# Substitutions in a nanobody against an Emticicia DUF4974 protein

The target is a DUF4974 domain-containing protein from Emticicia, possibly a single domain of it.

Target sequence: MSTHFNRNEEVLHALQKYKVAYTNIAVSEGQKDLTITLEKEADPSNLRQFISYLSALNLHFKSSFQSQTGLLNIIVY

Starting nanobody (VHH): QVQLQESGGGLVQPGGSLRLSCAASGDIRSFLLIGWYRQSPGKQRELVATINSRGFTYHVYSVKGRFTISRENAKNAWYLQMNSLKPEDTGVYYCHAMGRSSSDSWGQGTQVTVSS

Structure prediction before any mutation:
């Protein structure tokens, strides 16, 4: 059977490879979006490397701020 | 759906240690991510530590160096060794797993209380 988890597996691995600090990881029911909530203190250099990696894989992603906390979300869709 | 059950919570003095266990009803090698969250009174549930499918661990800053996540594939279990406990670590600890079908499984929680 086909599996669609290579994207999410790669993203989760890259978070730890590039040492991106995060406070939450969730998948959206039904849409399969992966949402990563970053720590306020996440190192910008590490984040840039992570984002470059996602771009090199031609992944679709966007950012938004969580309204209650001001923390940055990265949403992989 | 995989069922998760925590154990090992309790009351401990500051500076003490506890070891939490999460037992899964299925093969944990199939998960993309396994981990622990906690929720303190009046706060949102927050991540504590994870292990991804390639075996790499992550610990949030507030517990790094004091807590260690580990897993035991043969027993379908993972653990949180909590050392140098502080009153701020008090809360309900939940084990969590993310499956390859993008589904989340949660345990029901175990209370950890750090009080002198």
């Amino acid at each position: 059977m086909s599996t669609h988890f290579n994207r999410n597996e790669e993203v989760l691995h890259a978070l730890q490879k590039y040492k991106v600090a995060y406070t939450n990881i969730a998948v959206s029911e039904g849409q399969k979006d992966l949402t990563i909530t970053l720590e306020k203190e996440a190192d910008p250099s590490n984040l840039r490397q992570f984002i470059s990696y996602l771009s090199a894989l031609n992944l679709h992603f966007k950012s938004s701020f969580q309204s209650q906390t001001g923390l940055l979300n990265i949403i992989v869709y | 759906q995989v069922q998760l059950q925590e154990s090992g919570g309790g009351l401990v003095q500051p500076g003490g240690s506890l070891r939490l266990s999460c037992a899964a009803s299925g093969d944990i090698r199939s998960f993309l991510l396994i981990g622990w969250y906690r929720q303190s009174p009046g706060k949102q549930r927050e991540l504590v530590a994870t292990i991804n499918s390639r075996g790499f661990t992550y610990h949030v800053y507030s517990v790094k160096g004091r807590f260690t996540i580990s897993r035991e594939n043969a027993k379908n279990a993972w653990y949180l060794q909590m050392n140098s406990l502080k009153p701020e670590d008090t809360g309900v600890y939940y084990c969590h797993a993310m499956g390859r079908s993008s589904s989340d499984s949660w345990g029901q929680g175990t209370q950890v209380t750090v009080s002198s």

The target's site includes a helical face (N8, E9, E10, L12, H13, Q16) and a loop-and-strand stretch from A21 to V27. The binder's CDR1 and CDR2 meet the helix, while CDR2, CDR3 and framework residues Y37 and L47 reach that stretch. Numbering is sequential along each chain and follows no antibody scheme.

All structures here are computer models, and all binding effects are predicted, not measured. Each step modifies the current lead, the best design so far.

## Y58L

Does Y58L give better affinity than the starting design has? No, predicted affinity is far poorer. In CDR2, Y58 lies against target Q16, A21 and Y22 and hydrogen-bonds to the Y22 backbone. Leucine has neither ring nor hydroxyl, which may be why no reliable binding pose emerges.

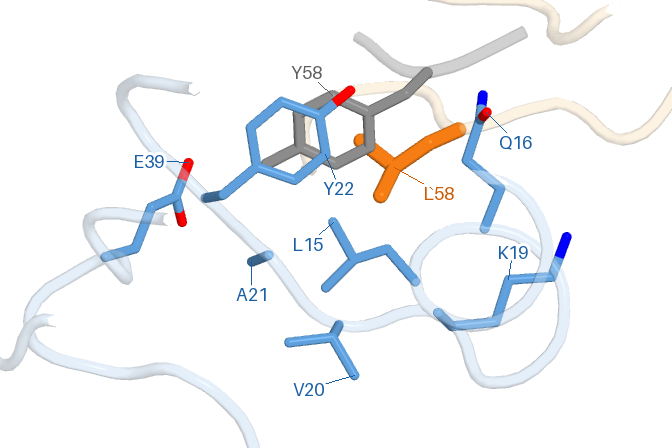
Y58L near target A21 and Y22, with the old side chain gray, the new one orange and target residues blue. The close-ups each come from a single predicted structure, whose polar contacts are dashed; the text counts only contacts that most of the models share.

## S53Y/R54H/M98Y/S101M

How is binding affected by S53Y/R54H/M98Y/S101M? Very negatively, the prediction says. Binder S53 and R54 normally bond to target E9, E10 and H13, while M98 touches target V27 and L34, and S101 grazes target K32. The variant cannot be placed confidently, and no single substitution can be blamed.

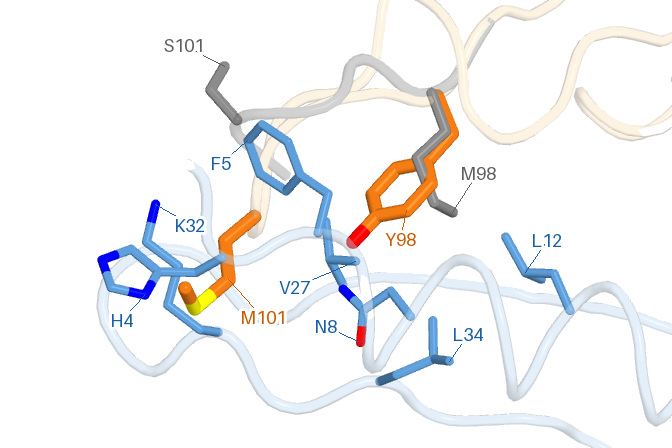
M98Y and S101M overlaid on the earlier pose, near target V27, K32 and L34.

## S102N

Does the S102N variant hold onto the target as well as before? Yes, and it is predicted to hold better. In CDR3, serine only brushes target N8 and V27. The longer asparagine hydrogen-bonds to target N8 and the S28 backbone and rests against V27 and K32, so its amide probably bridges a gap. This becomes the current lead.

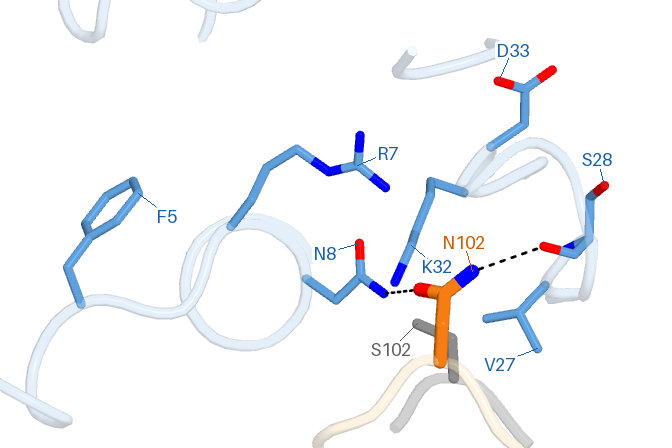
S102N among target N8, V27, S28 and K32.

## L33Y/R54T/Y58F/N102V

What happens when the binder carries L33Y/R54T/Y58F/N102V? Predicted binding deteriorates sharply, with no dependable pose. The binder gives up R54's charge, Y58's hydroxyl and N102's amide, and adds bulk where L33 meets target L12. Any of these could contribute.

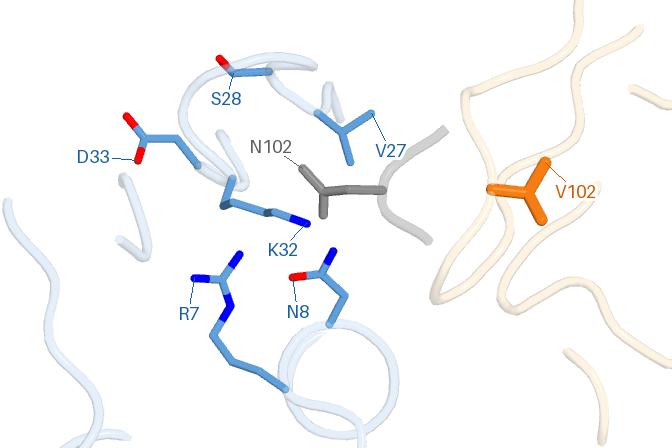
N102V overlaid on the earlier pose, near target N8 and V27.

## L32I/N52D/N102T/D104E

Does L32I/N52D/N102T/D104E improve on the current lead's affinity? No, computed affinity is about equal, so the set is dropped. Binder D52 gains a hydrogen bond to target H13, and E104 one to the target's V27 backbone, but T102 lacks asparagine's bonds to target N8 and S28. Gains and losses may cancel.

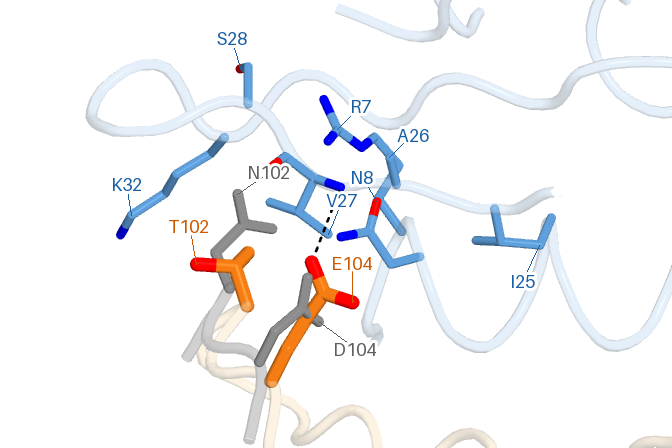
N102T and D104E near target N8, V27 and K32.

## L32F/N52Y/R54S/F56Y

How does L32F/N52Y/R54S/F56Y affect binding? The modelled effect is strongly negative, and the pose is uncertain. New rings at binder positions 32 and 52 may crowd the target helix, while R54S removes a salt bridge to target E10. These effects cannot be separated.

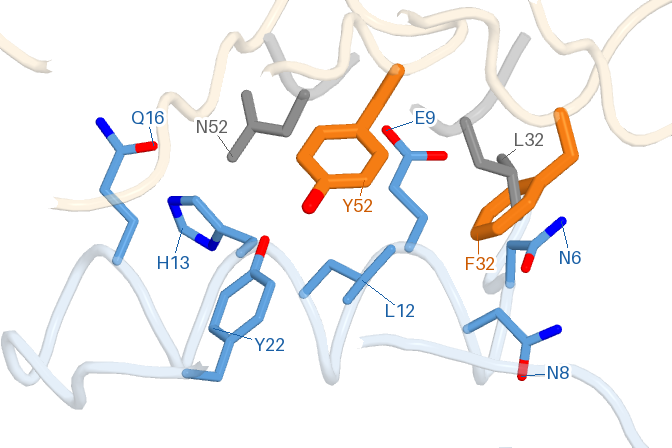
L32F and N52Y beside target N8, E9, L12 and H13.

## L33I

Does the L33I variant keep its hold? No, it is predicted to hold far less well. This CDR1 residue still touches target L12 and adds I25, but binder S53 stops packing against target E9, and binder R100 loses its backbone hydrogen bond to target N6. Isoleucine's branching may shift nearby loops, though the contacts hardly explain so large a drop.

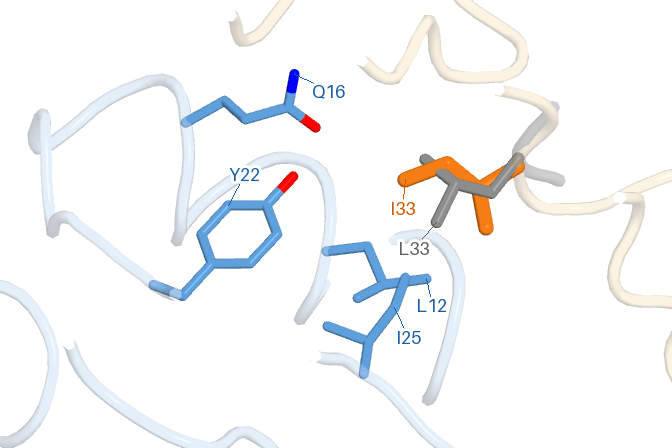
L33I beside target L12 and I25.

## Y58D

What happens to binding with Y58D? It is expected to deteriorate greatly, and no convincing complex forms in the model. Aspartate is short and charged, probably a poor replacement for a ring covering target A21 and Y22.

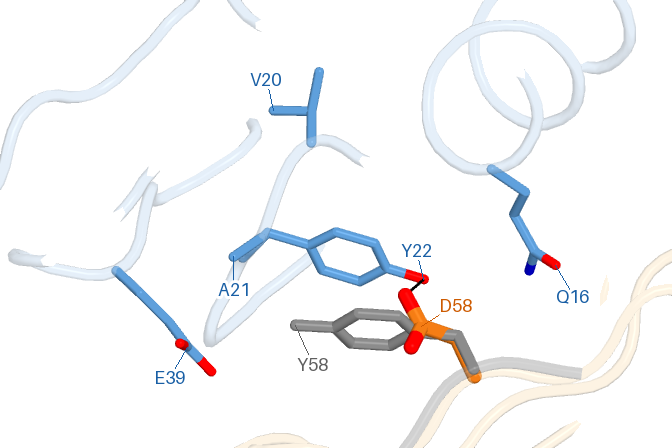
Y58D near target A21, Y22 and E39.

## R54Y

Does R54Y give better affinity than the current lead has? No, far poorer affinity is predicted. The CDR2 arginine forms a salt bridge with target E10 and a hydrogen bond with H13, whereas tyrosine yields no trustworthy pose. In this sequence context, arginine's contacts appear important.

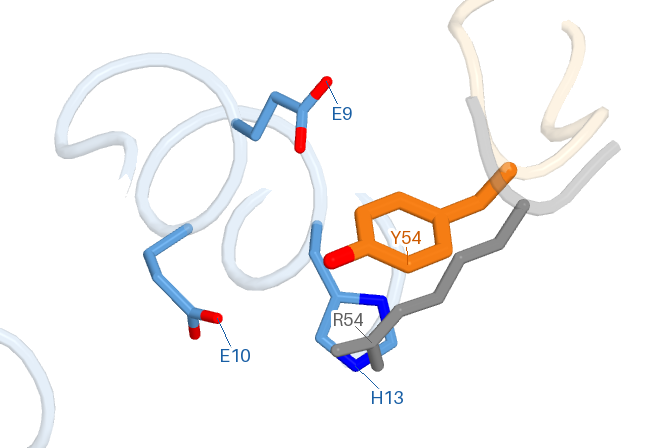
R54Y beside target E9, E10 and H13.

## L32Y/R54M/F56H/Y58N

How is binding affected by L32Y/R54M/F56H/Y58N? Very negatively in the model, which finds no settled pose. Three binder residues facing the helix change, and the Y58 ring leaves target A21 and Y22. That loss alone might suffice, given the single substitutions there.

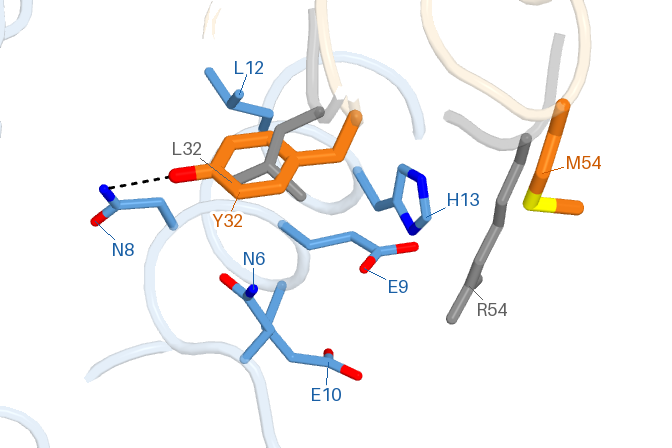
L32Y and R54M near target N8, E9, E10 and H13.

## L32I/S103T

Does the L32I/S103T variant hold on as well as before? Yes, and even better by prediction. In CDR1, I32 trades contact with target N6 for hydrophobic L12 while keeping N8 and E9. In CDR3, T103 settles against target E29, where serine only skimmed V27. Either may help, and both enter the current lead.

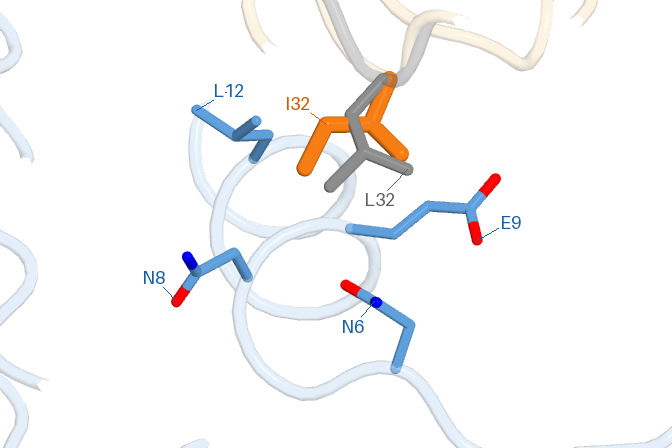
L32I beside target N6, N8, E9 and L12.

## T50S

What happens when the binder carries T50S? Predicted binding deteriorates. Both side chains hydrogen-bond from CDR2 to target Y22, so the contacts do not explain the loss. Threonine's methyl group may help orient its hydroxyl.

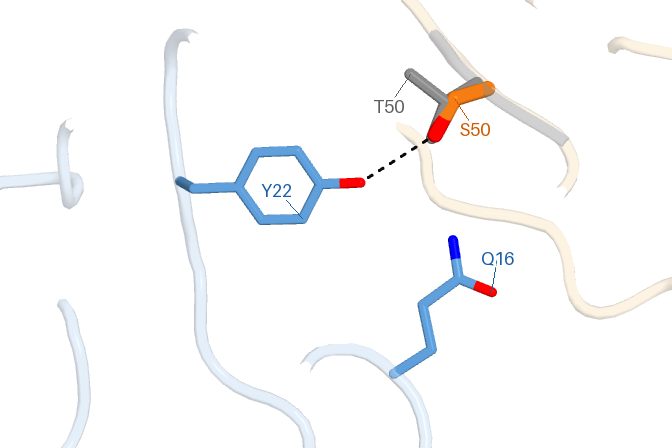
T50S near target Q16 and Y22.

## N52D/R54Y/F56L/D104E

Does N52D/R54Y/F56L/D104E give better affinity than the current lead has? Yes, predicted affinity is better, and all four are carried forward. Binder D52 hydrogen-bonds to target H13, which asparagine scarcely reached. Binder Y54 lies across target E9, E10 and H13, replacing the E10 salt bridge with a hydrogen bond. Binder L56 adds target K17 and a backbone bond to Q16, while E104 keeps the contact with target V27.

Elsewhere, target Q16 gains a bond from binder T50 and loses one from T57. Since R54Y alone fares badly in an earlier lead, tyrosine seems to depend on its neighbours.

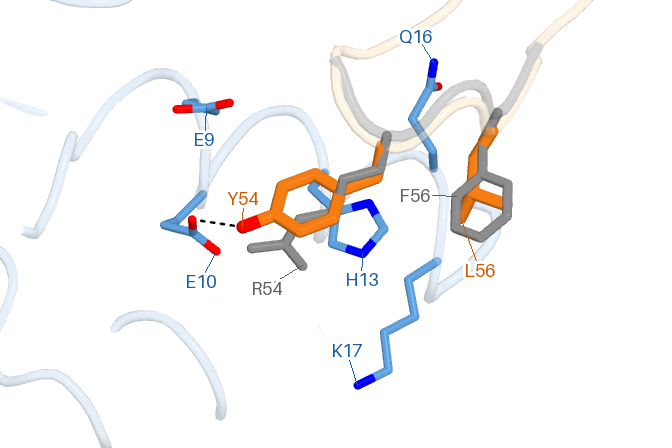
R54Y and F56L along target E10, H13, Q16 and K17.

## I32H/Y58F

How does I32H/Y58F affect binding? The computed effect is severely negative, leaving no reliable pose. Histidine puts a polar ring where binder I32 meets target L12, and phenylalanine lacks the hydroxyl that likely bonds to the target's Y22 backbone. Either could be responsible.

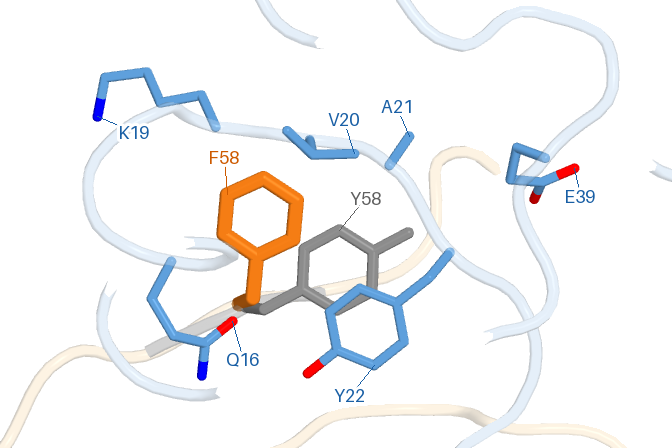
Y58F overlaid on the earlier pose, near target A21 and Y22.

## I28L

Does the I28L variant still hold onto the target? Yes, about as well, according to the prediction. Neither residue makes a lasting target contact from this CDR1 position, which fits the outcome. The current lead keeps I28.

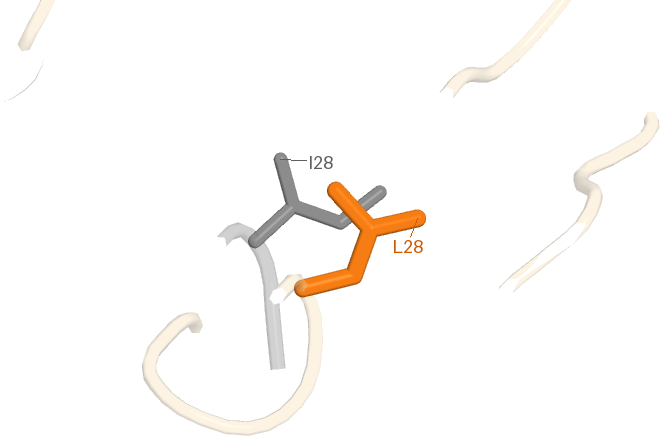
I28L, with no target residue close enough to draw.

## M98I

What happens to binding with M98I? It is predicted to improve, giving a new current lead. In CDR3, isoleucine keeps methionine's contact with target V27 and adds I25, while binder N102 gains a hydrogen bond to the target's D33 backbone. The branched side chain probably fits this hydrophobic patch more closely.

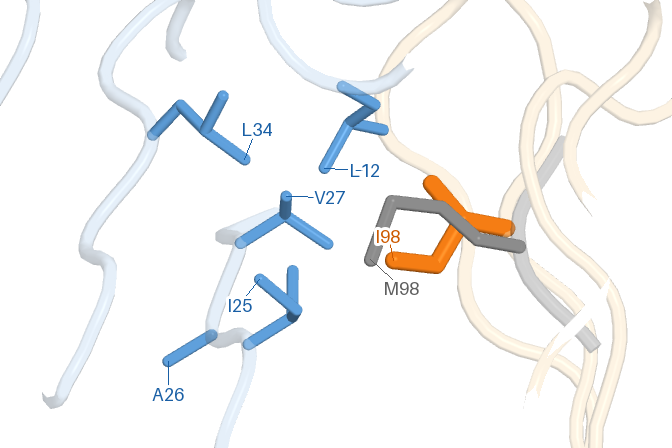
M98I beside target I25 and V27.

## D52E/S53N/R100K/E104Y

Does D52E/S53N/R100K/E104Y raise affinity? No, modelled affinity is poorer. Binder positions 52 and 53 keep their contacts, and Y104 adds a bond to the target's V27 backbone. However, binder K100 lacks arginine's salt bridge to target E9, and binder N102 loses its bond to target D33. These losses may outweigh the gain.

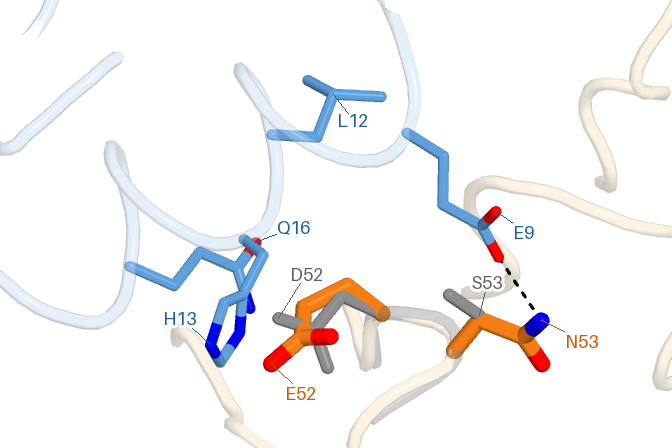
D52E and S53N near target E9, H13 and Q16.

## The resulting design

The best design carries L32I/N52D/R54Y/F56L/M98I/S102N/S103T/D104E. It is predicted to bind far better than the start, through a confidently modelled interface.

Final sequence: QVQLQESGGGLVQPGGSLRLSCAASGDIRSFILIGWYRQSPGKQRELVATIDSYGLTYHVYSVKGRFTISRENAKNAWYLQMNSLKPEDTGVYYCHAIGRSNTESWGQGTQVTVSS

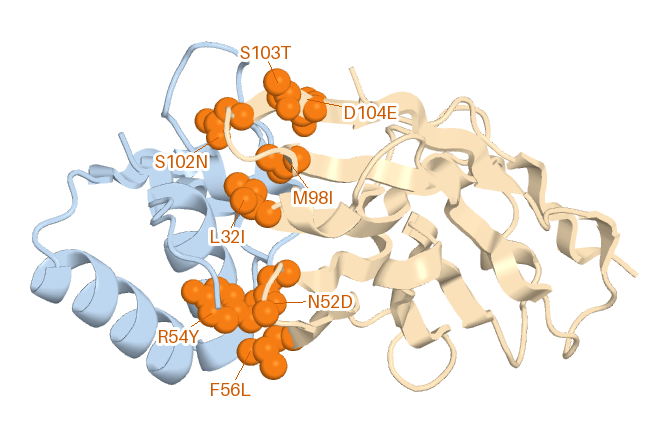
The final complex, with the target pale blue, the binder pale orange and substituted side chains as orange spheres.

## What does this target want from a binder?

Along the target helix, the predictions favor aliphatic binder residues I32 and L33 against target L12, and polar partners around them: S53 and R100 for target E9, and D52 for target H13. Binder Y54 and L56 suit this face as part of a set with D52 and E104.

Along the strand and loops, they favor binder Y58 and T50 at target Y22, supported by framework Y37 and L47, and branched, hydrophobic I98 on target I25 and V27. An asparagine at binder position 102 links target N8 to the nearby loop backbone.

The predictions argue against replacing binder Y58, introducing R54Y alone, or assuming that conservative substitutions such as L33I and T50S are harmless. Rings at binder position 32 also appear only in variants predicted to be much weaker, though always alongside other substitutions.